# Nanobody variants against a HicA family toxin

The target is a bacterial addiction module toxin of the HicA family.

Target sequence: MPSNLSSKDVAWILEQIGIVLKRRGKEDVYVGEYAGNQKIVIVPRNKKNIPQGTLNSIWRQAGISSKTADEIWRKR

Starting nanobody, numbered sequentially along its chain: AVQLQASGGGFVQPGGSLRLSCAASGFTFSDYDMGWFRQAPGKEREFVSAILDFGDFTYYADSVKGRFTISRDNSKNTVYLQMNSLRAEDTATYYCARVRFGLDEDGELVPKPDVWGQGTQVTVSS

Backbone model:
């Protein structure tokens, strides 16, 4: 399970599965198609260490498990 | 004044189709995400569908996926909801809204309305 991830680290993981920054705002909006479905993912801005509950929500929004996120992260 | 005017509701048999429209005025339409919500008698208003500012991405409640299609025409300041394969449980007043995507208290993705339109009635009955 990935931990101690920044907003930039999350962005990198999302980009590996085709979910990219759409626009910046109070939270950043990422969009893309993954596993045949359109995905919208909300990511907190400028966090050095995103809380685990928020990371788990990000993975759910992206349609991936925390294991898949960890697998991607280890290949950086 | 910000205004949203939904129209296109009506009576339809199960399996039928309707297309709702929502005309917007009083704001720069292309700067905002838009959504559809519905409310059946005695129930809370529930999310149906949303579309990002340029129509490039869409989001649907599970109960309507594959049956409903949201779209928008920014040149006409209008958002649409094409409703196919209608069921009795789709009976509700349908509202368009200006929305912003965010997270709820449980951290789940939720479109958050900040401006509501007037509703249009959809009734699905044999």
């Amino acid at each position: 399970m990935p931990s101690n991830l920044s907003s930039k680290d999350v962005a990198w993981i999302l980009e590996q599965i085709g979910i990219v920054l759409k626009r910046r705002g109070k939270e950043d909006v990422y969009v893309g198609e993954y596993a045949g479905n359109q995905k919208i993912v909300i990511v907190p801005r400028n966090k050095k260490n995103i809380p685990q509950g928020t990371l788990n929500s990000i993975w759910r929004q992206a349609g991936i498990s925390s294991k898949t996120a960890d697998e991607i992260w280890r290949k950086r | 004044a910000v205004q949203l005017q939904a129209s296109g509701g009506g009576f339809v048999q199960p399996g039928g189709s309707l297309r709702l429209s929502c005309a917007a005025s009083g704001f720069t339409f292309s700067d905002y995400d838009m959504g559809w919500f519905r409310q059946a008698p005695g129930k809370e208003r529930e999310f149906v569908s949303a579309i990002l500012d340029f129509g490039d991405f869409t989001y649907y409640a599970d109960s309507v996926k594959g049956r409903f299609t949201i779209s928008r025409d920014n040149s006409k300041n209008t958002v649409y909801l094409q409703m196919n394969s209608l069921r009795a449980e789709d009976t509700a007043t349908y509202y368009c809204a200006r929305v912003r995507f965010g997270l709820d208290e449980d951290g789940e993705l939720v479109p958050k309305p900040d401006v509501w339109g007037q509703g249009t009635q959809v009734t699905v009955s044999s």

All structures and effects on binding described here come from computation and would take experiments to confirm.

## 1. Positions 53 and 56

Changing the binder from D to R at position 53 and D to L at position 56 has a strongly negative predicted effect. In the starting design, our first baseline, both aspartates form salt bridges with the target's K22, and D53 also pairs with its R23. The mutant cannot be placed reliably on the target, plausibly because it removes two negative charges and brings a positive one to a basic patch.

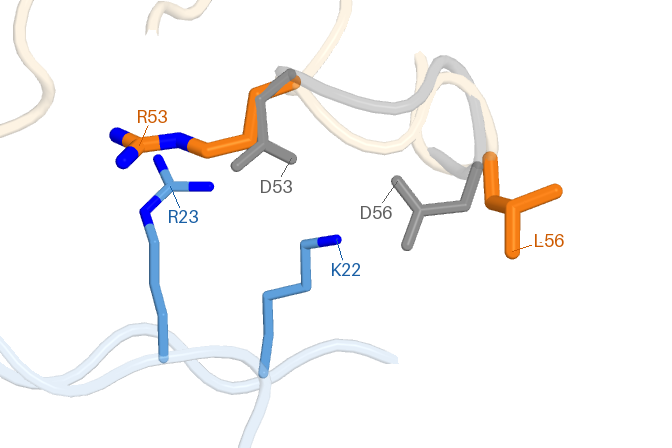
D to R at position 53 and D to L at position 56, overlaid on the baseline pose, with old side chains in gray, new ones in orange and the target's K22 and R23 in blue. Only one of the repeated predictions is pictured each time, with dashes for its possible hydrogen bonds; the description keeps to bonds found in a majority of the models.

## 2. Position 57

With F to M at position 57, the nanobody is predicted to bind worse. The baseline's F57 rests against the target's V31, G32 and Q38. Methionine is also hydrophobic, so the loss may reflect the missing flat, rigid ring, although the mutant's pose is too uncertain to show this.

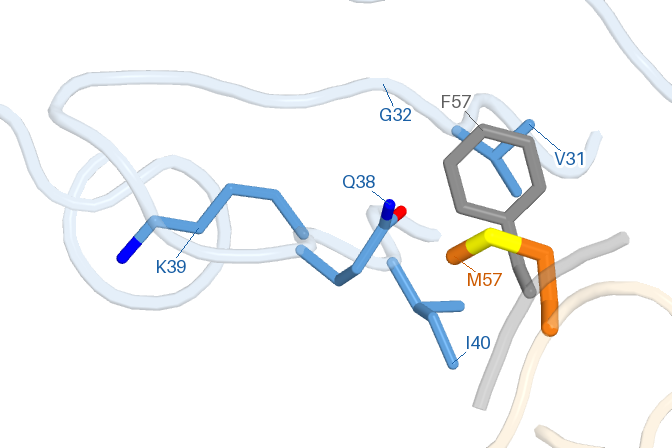
F to M at position 57, beside target residues V31, G32, Q38 and I40.

## 3. Position 57

The substitution F to I at position 57 also has a negative predicted effect. No dependable pose emerges, but a side chain that branches close to the backbone probably cannot cover the target's V31, G32 and Q38 as the ring does.

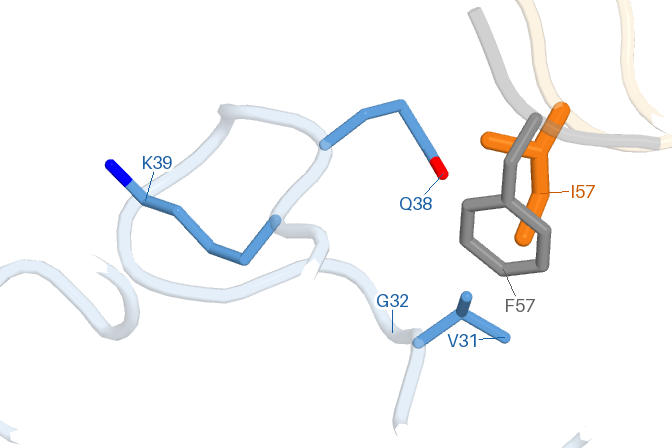
F to I at position 57, with target residues V31, G32, Q38 and K39.

## 4. Positions 58 and 108

This mutant combines T to H at position 58 with E to Y at position 108 and is predicted to bind worse. In the baseline, T58 in CDR2 hydrogen-bonds to the target's Q38 through both backbone and side chain, while E108 in CDR3 forms a salt bridge with the target's R60. Losing either the small hydroxyl side chain or the charge could be costly, and the unresolved complex cannot tell us which matters.

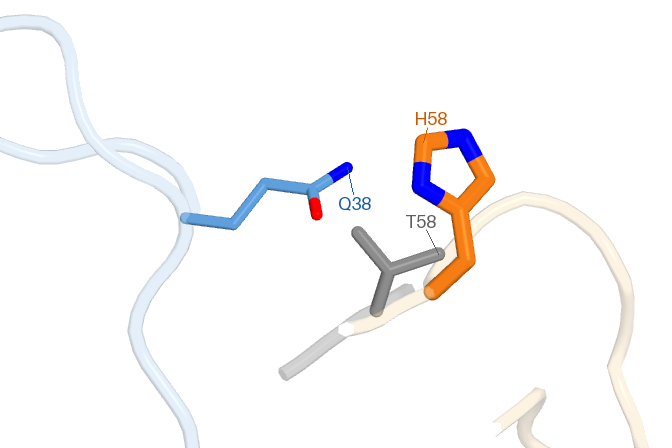
T to H at position 58, next to the target's Q38.

## 5. Position 109

Predicted binding is far worse after L to Y at position 109. The baseline's leucine sits among the target's I40, I42 and Q61, where strand and helix residues come together. A broad, stiff ring may not fit there, though the mutant yields no trustworthy structure in which to check.

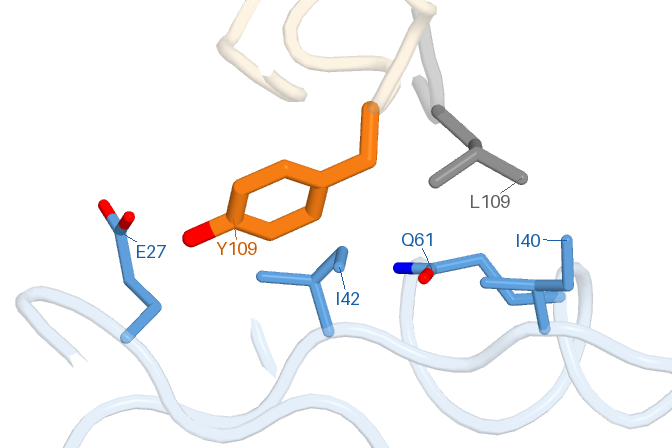
L to Y at position 109, overlaid on the baseline pose near target residues E27, I40, I42 and Q61.

## 6. Position 56

On its own, D to Y at position 56 has a negative predicted effect. It removes the charge that pairs with the target's K22 and adds considerable bulk to CDR2. Either could contribute, and the binding geometry remains uncertain.

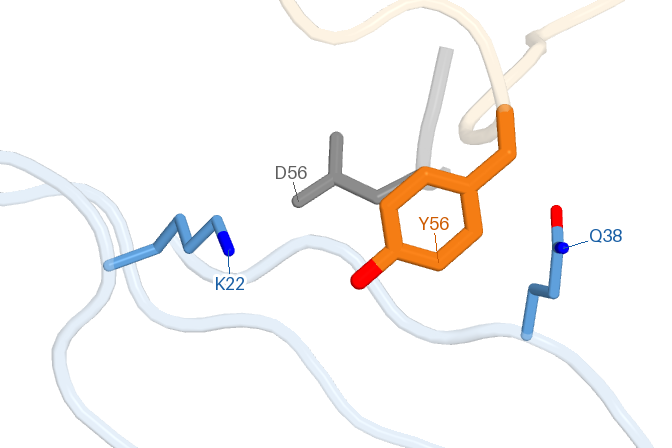
D to Y at position 56, with the target's K22 and Q38.

## 7. Position 109

The mutant with L to K at position 109 is predicted to bind better and becomes the baseline. Leucine simply packs against the target's I40, I42 and Q61. Lysine keeps the packing with I42 and Q61 and donates a hydrogen bond to the backbone of I40. Its slender hydrocarbon stem seems to stand in for leucine while its amine reaches a polar partner.

Other contacts shift too. The binder's L103 gains packing with the target's E27 and P44. The target's K22 now lies against the binder's F54, giving up its contact with L52 and its salt bridges with D53 and D56. The new hydrogen bond may therefore be only part of the explanation.

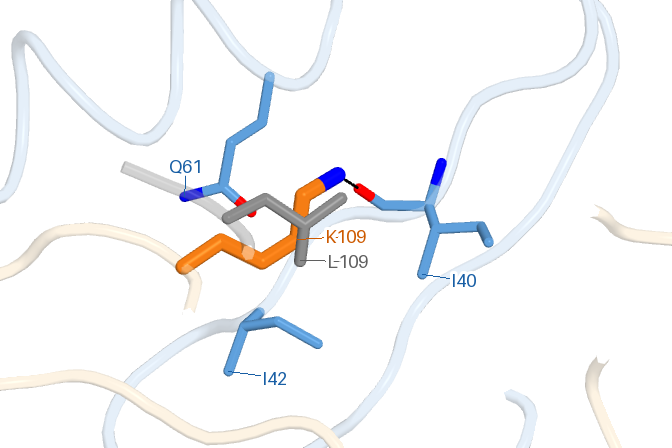
L to K at position 109, among target residues I40, I42 and Q61.

## 8. Position 59

Going from Y to F at position 59 leaves predicted binding about the same. Either ring only grazes the target's I40, so the hydroxyl appears to matter little. The target's K22 moves from the binder's F54 back to L52 and D53 without evident benefit, and the baseline keeps Y59.

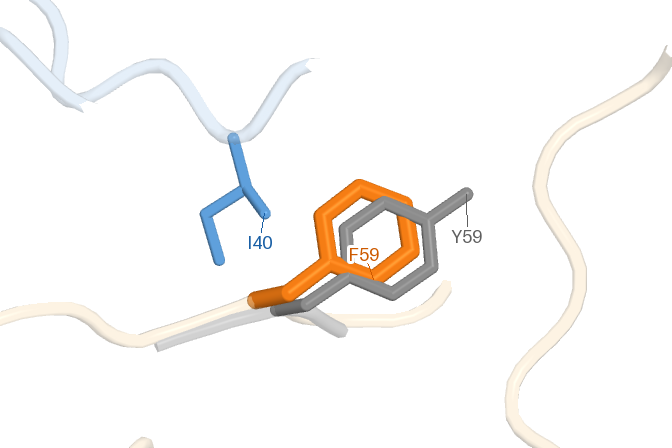
Y to F at position 59, near the target's I40.

## 9. Position 33

The predicted effect of D to E at position 33 is essentially neutral. Both acids form a salt bridge from CDR1 to the target's R23, suggesting some tolerance for length. Meanwhile the binder's D53 trades R23 for the target's K22, and its L52 replaces F54 against that lysine. The baseline retains D33.

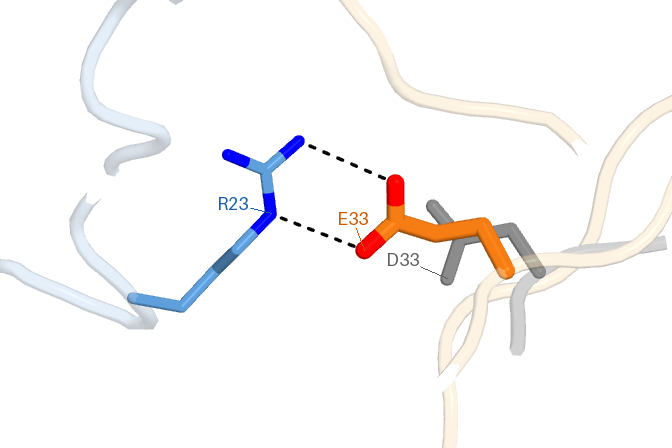
D to E at position 33, with the target's R23.

## 10. Positions 56 and 57

Pairing D to Y at position 56 with F to H at position 57 gives a mutant predicted to bind far worse. In the current baseline, D56 makes a backbone hydrogen bond to the target's Q38, and F57 covers the target's V31, G32, Q38 and I40. The mutant has no convincing placement. Tyrosine was already unfavorable in the starting design, and the smaller, more polar histidine ring may add to the cost.

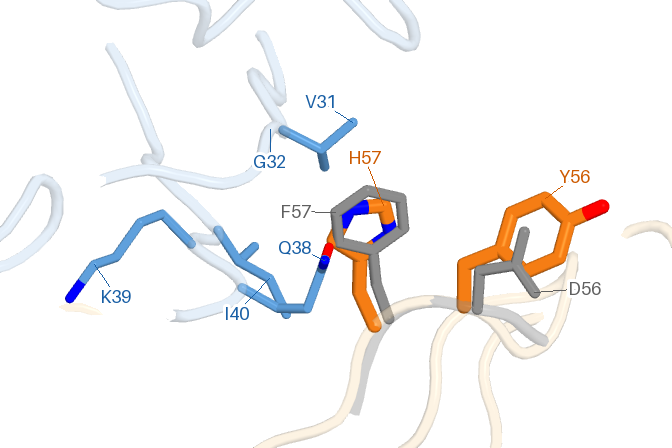
F to H at position 57 and D to Y at position 56, with target residues V31, G32, Q38 and I40.

## 11. Positions 33 and 57

Together, D to W at position 33 and F to K at position 57 have a large negative predicted effect. Tryptophan cannot replace the salt bridge to the target's R23, and lysine brings a charge to the ring's largely nonpolar site around the target's V31 and I40. Both are plausible liabilities, but they are not tested separately and the mutant's contacts cannot be assigned.

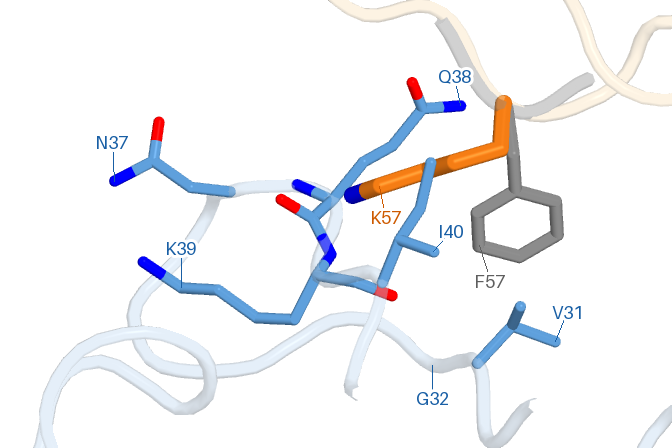
F to K at position 57, overlaid on the baseline pose beside target residues V31, G32, Q38 and I40.

## 12. Positions 54 and 100

Together, F to D at position 54 and R to M at position 100 have a positive predicted effect, and both enter the baseline. Where F54 only leans on the target's K22, D54 forms a salt bridge with it. The binder's L52 and D53 also recover their contacts with that lysine.

At the other site, the binder's R100 holds a positive charge near the target's R23, whereas neutral M100 makes no lasting target contact. Adding an attraction and removing a repulsion should both suit this basic patch, so neither substitution can take the credit alone.

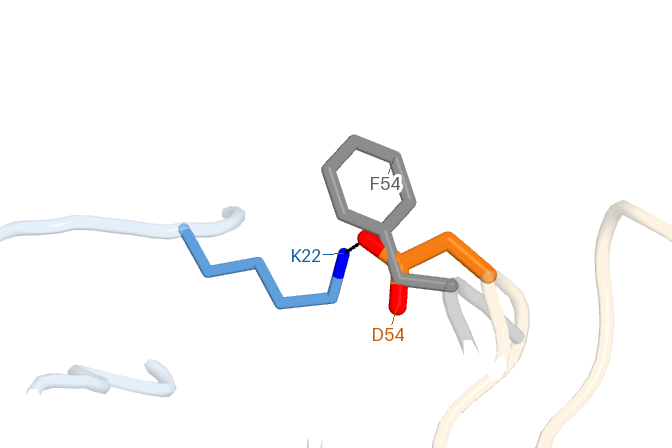
F to D at position 54, beside the target's K22.

## 13. Position 109

After K to N at position 109, the nanobody is predicted to bind far worse. Asparagine still touches the target's I42 and Q61 but loses the hydrogen bond to the I40 backbone, probably because it is too short. A close approach of like charges, the binder's K112 and the target's K26, also disappears, but any relief is apparently insufficient.

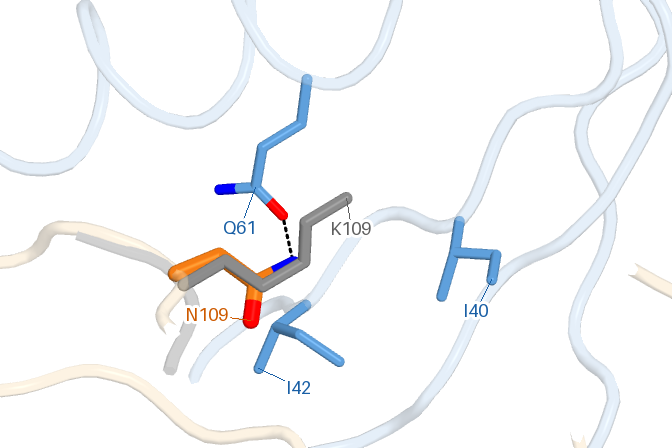
K to N at position 109, with target residues I40, I42 and Q61.

## 14. Position 99

With V to T at position 99, the nanobody is predicted to bind better, and this mutant becomes the baseline. Neither residue makes a persistent contact with the target, and the only contact change is a lost hydrogen bond between the binder's E108 and the target's S57. The contacts do not explain the gain. Threonine's hydroxyl might influence how CDR3 sits, but that is conjecture.

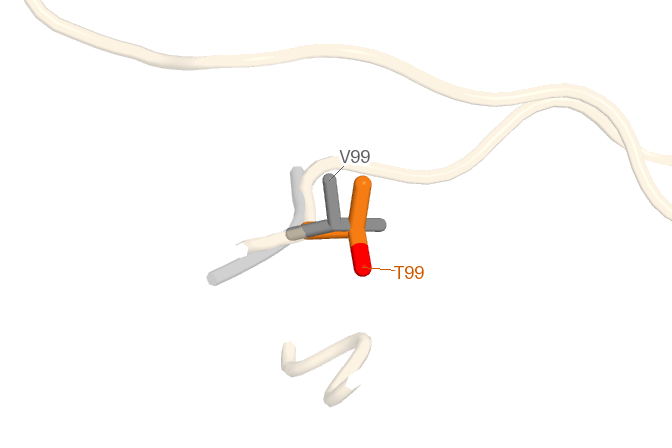
V to T at position 99, with no target residue near enough to be drawn.

## 15. Position 57

The substitution F to V at position 57 makes predicted binding worse. Valine keeps contact with the target's V31 and I40 but no longer reaches its G32 and Q38. The binder's Y59 and F101 now pack against I40, yet this does not seem to make up for the ring's wider coverage.

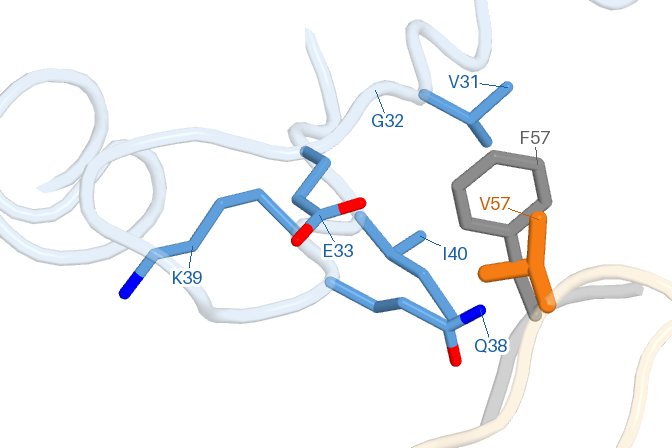
F to V at position 57, near target residues V31, G32, Q38 and I40.

## 16. Positions 53 and 57

The predicted effect is strongly negative for D to Q at position 53 combined with F to H at position 57. The baseline's D53 pairs with both K22 and R23 of the target, while neutral glutamine merely brushes R23. Histidine, like valine, keeps only the target's V31 and I40.

The binder also loses a hydrogen bond from T58 to the target's Q38 and the packing of L52 against K22, although its D54 gains packing there. The damage appears to be spread across CDR2 and cannot be assigned to one substitution.

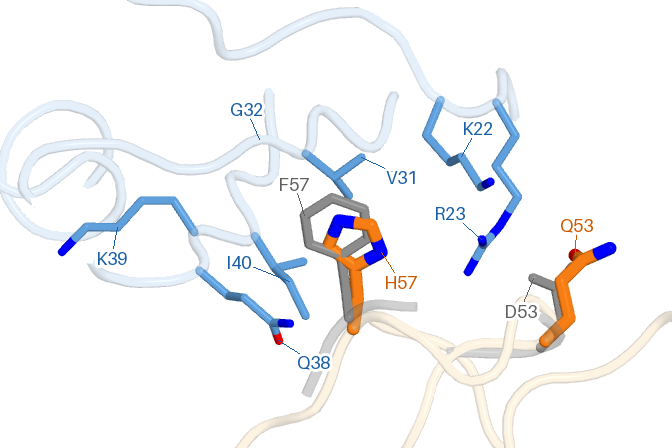
F to H at position 57 and D to Q at position 53, with target residues including K22, R23, V31, Q38 and I40.

## 17. Positions 109 and 113

A mutant carrying K to I at position 109 and P to A at position 113 is predicted to bind far worse. Isoleucine packs against the target's I40, I42 and Q61, but its side chain cannot make lysine's hydrogen bond. In CDR2, Y59 replaces L52 against the target's I40, D53 loses its salt bridge to the target's K22, and D56 loses its backbone bond to the target's Q38.

The missing amine fits the asparagine result. However, although neither residue at position 113 steadily contacts the target, removing proline could also loosen CDR3.

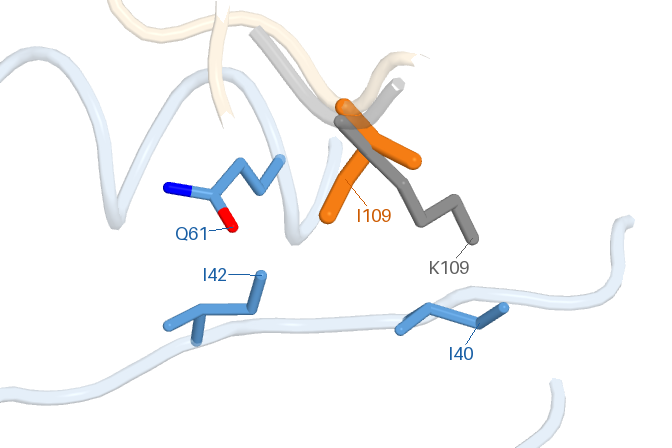
K to I at position 109, with the baseline binder overlaid on the mutant's pose beside target residues I40, I42 and Q61.

## 18. Position 57

Changing F to T at position 57 has a large negative predicted effect. Threonine is both small and polar, so it is probably a poor replacement for a ring spanning the target's V31, G32, Q38 and I40. The mutant's orientation is too uncertain to say which contacts survive.

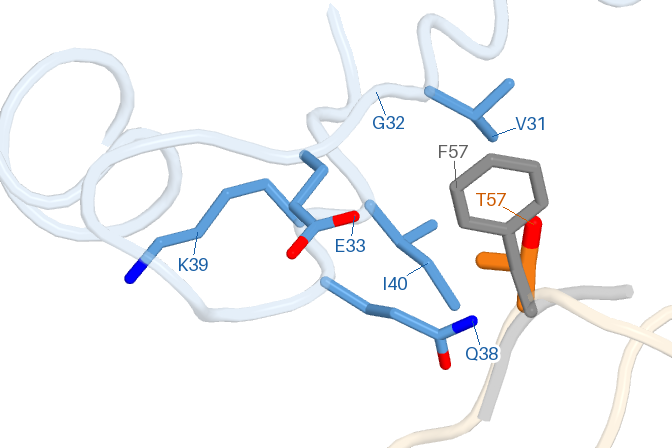
F to T at position 57, overlaid on the baseline pose near target residues V31, G32, Q38 and I40.

## The best design and what the predictions favor

The best design is mutant 14, which carries F to D at position 54, V to T at position 99, R to M at position 100 and L to K at position 109. It is predicted to bind far better than the starting nanobody, with moderate confidence in the modelled interface.

Final sequence: AVQLQASGGGFVQPGGSLRLSCAASGFTFSDYDMGWFRQAPGKEREFVSAILDDGDFTYYADSVKGRFTISRDNSKNTVYLQMNSLRAEDTATYYCARTMFGLDEDGEKVPKPDVWGQGTQVTVSS

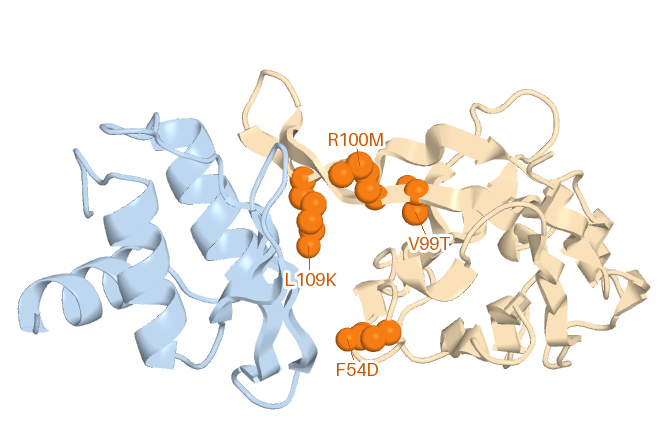
The final complex, with the target in pale blue, the binder in pale orange and side chains that differ from the start as orange spheres.

Opposite the target's K22 and R23, the predictions favor an acidic binder surface made of D33, D53 and D54, with L52 packing alongside and a neutral residue at position 100. Glutamate serves about equally well at position 33, while the evidence for D54 and M100 comes only as a pair.

Along the target's strands, they favor a broad, nonpolar ring at binder position 57, where phenylalanine outperforms every replacement tried, flanked by hydrogen bonds from D56 and T58 to the target's Q38. At position 109 they favor lysine, long and flexible enough to pack against the target's I42 and Q61 while bonding to its I40 backbone. The binder's F101 and L103 add packing around I42, and its G107 and E108 hold the target's helix at S57 and R60. Threonine is preferred at position 99 for reasons the contacts do not reveal.

The predictions argue against stripping acids from the binder or adding positive charge near the target's basic patch, against tyrosine at position 56, against smaller or polar residues at position 57, and against short side chains or a bulky ring at position 109.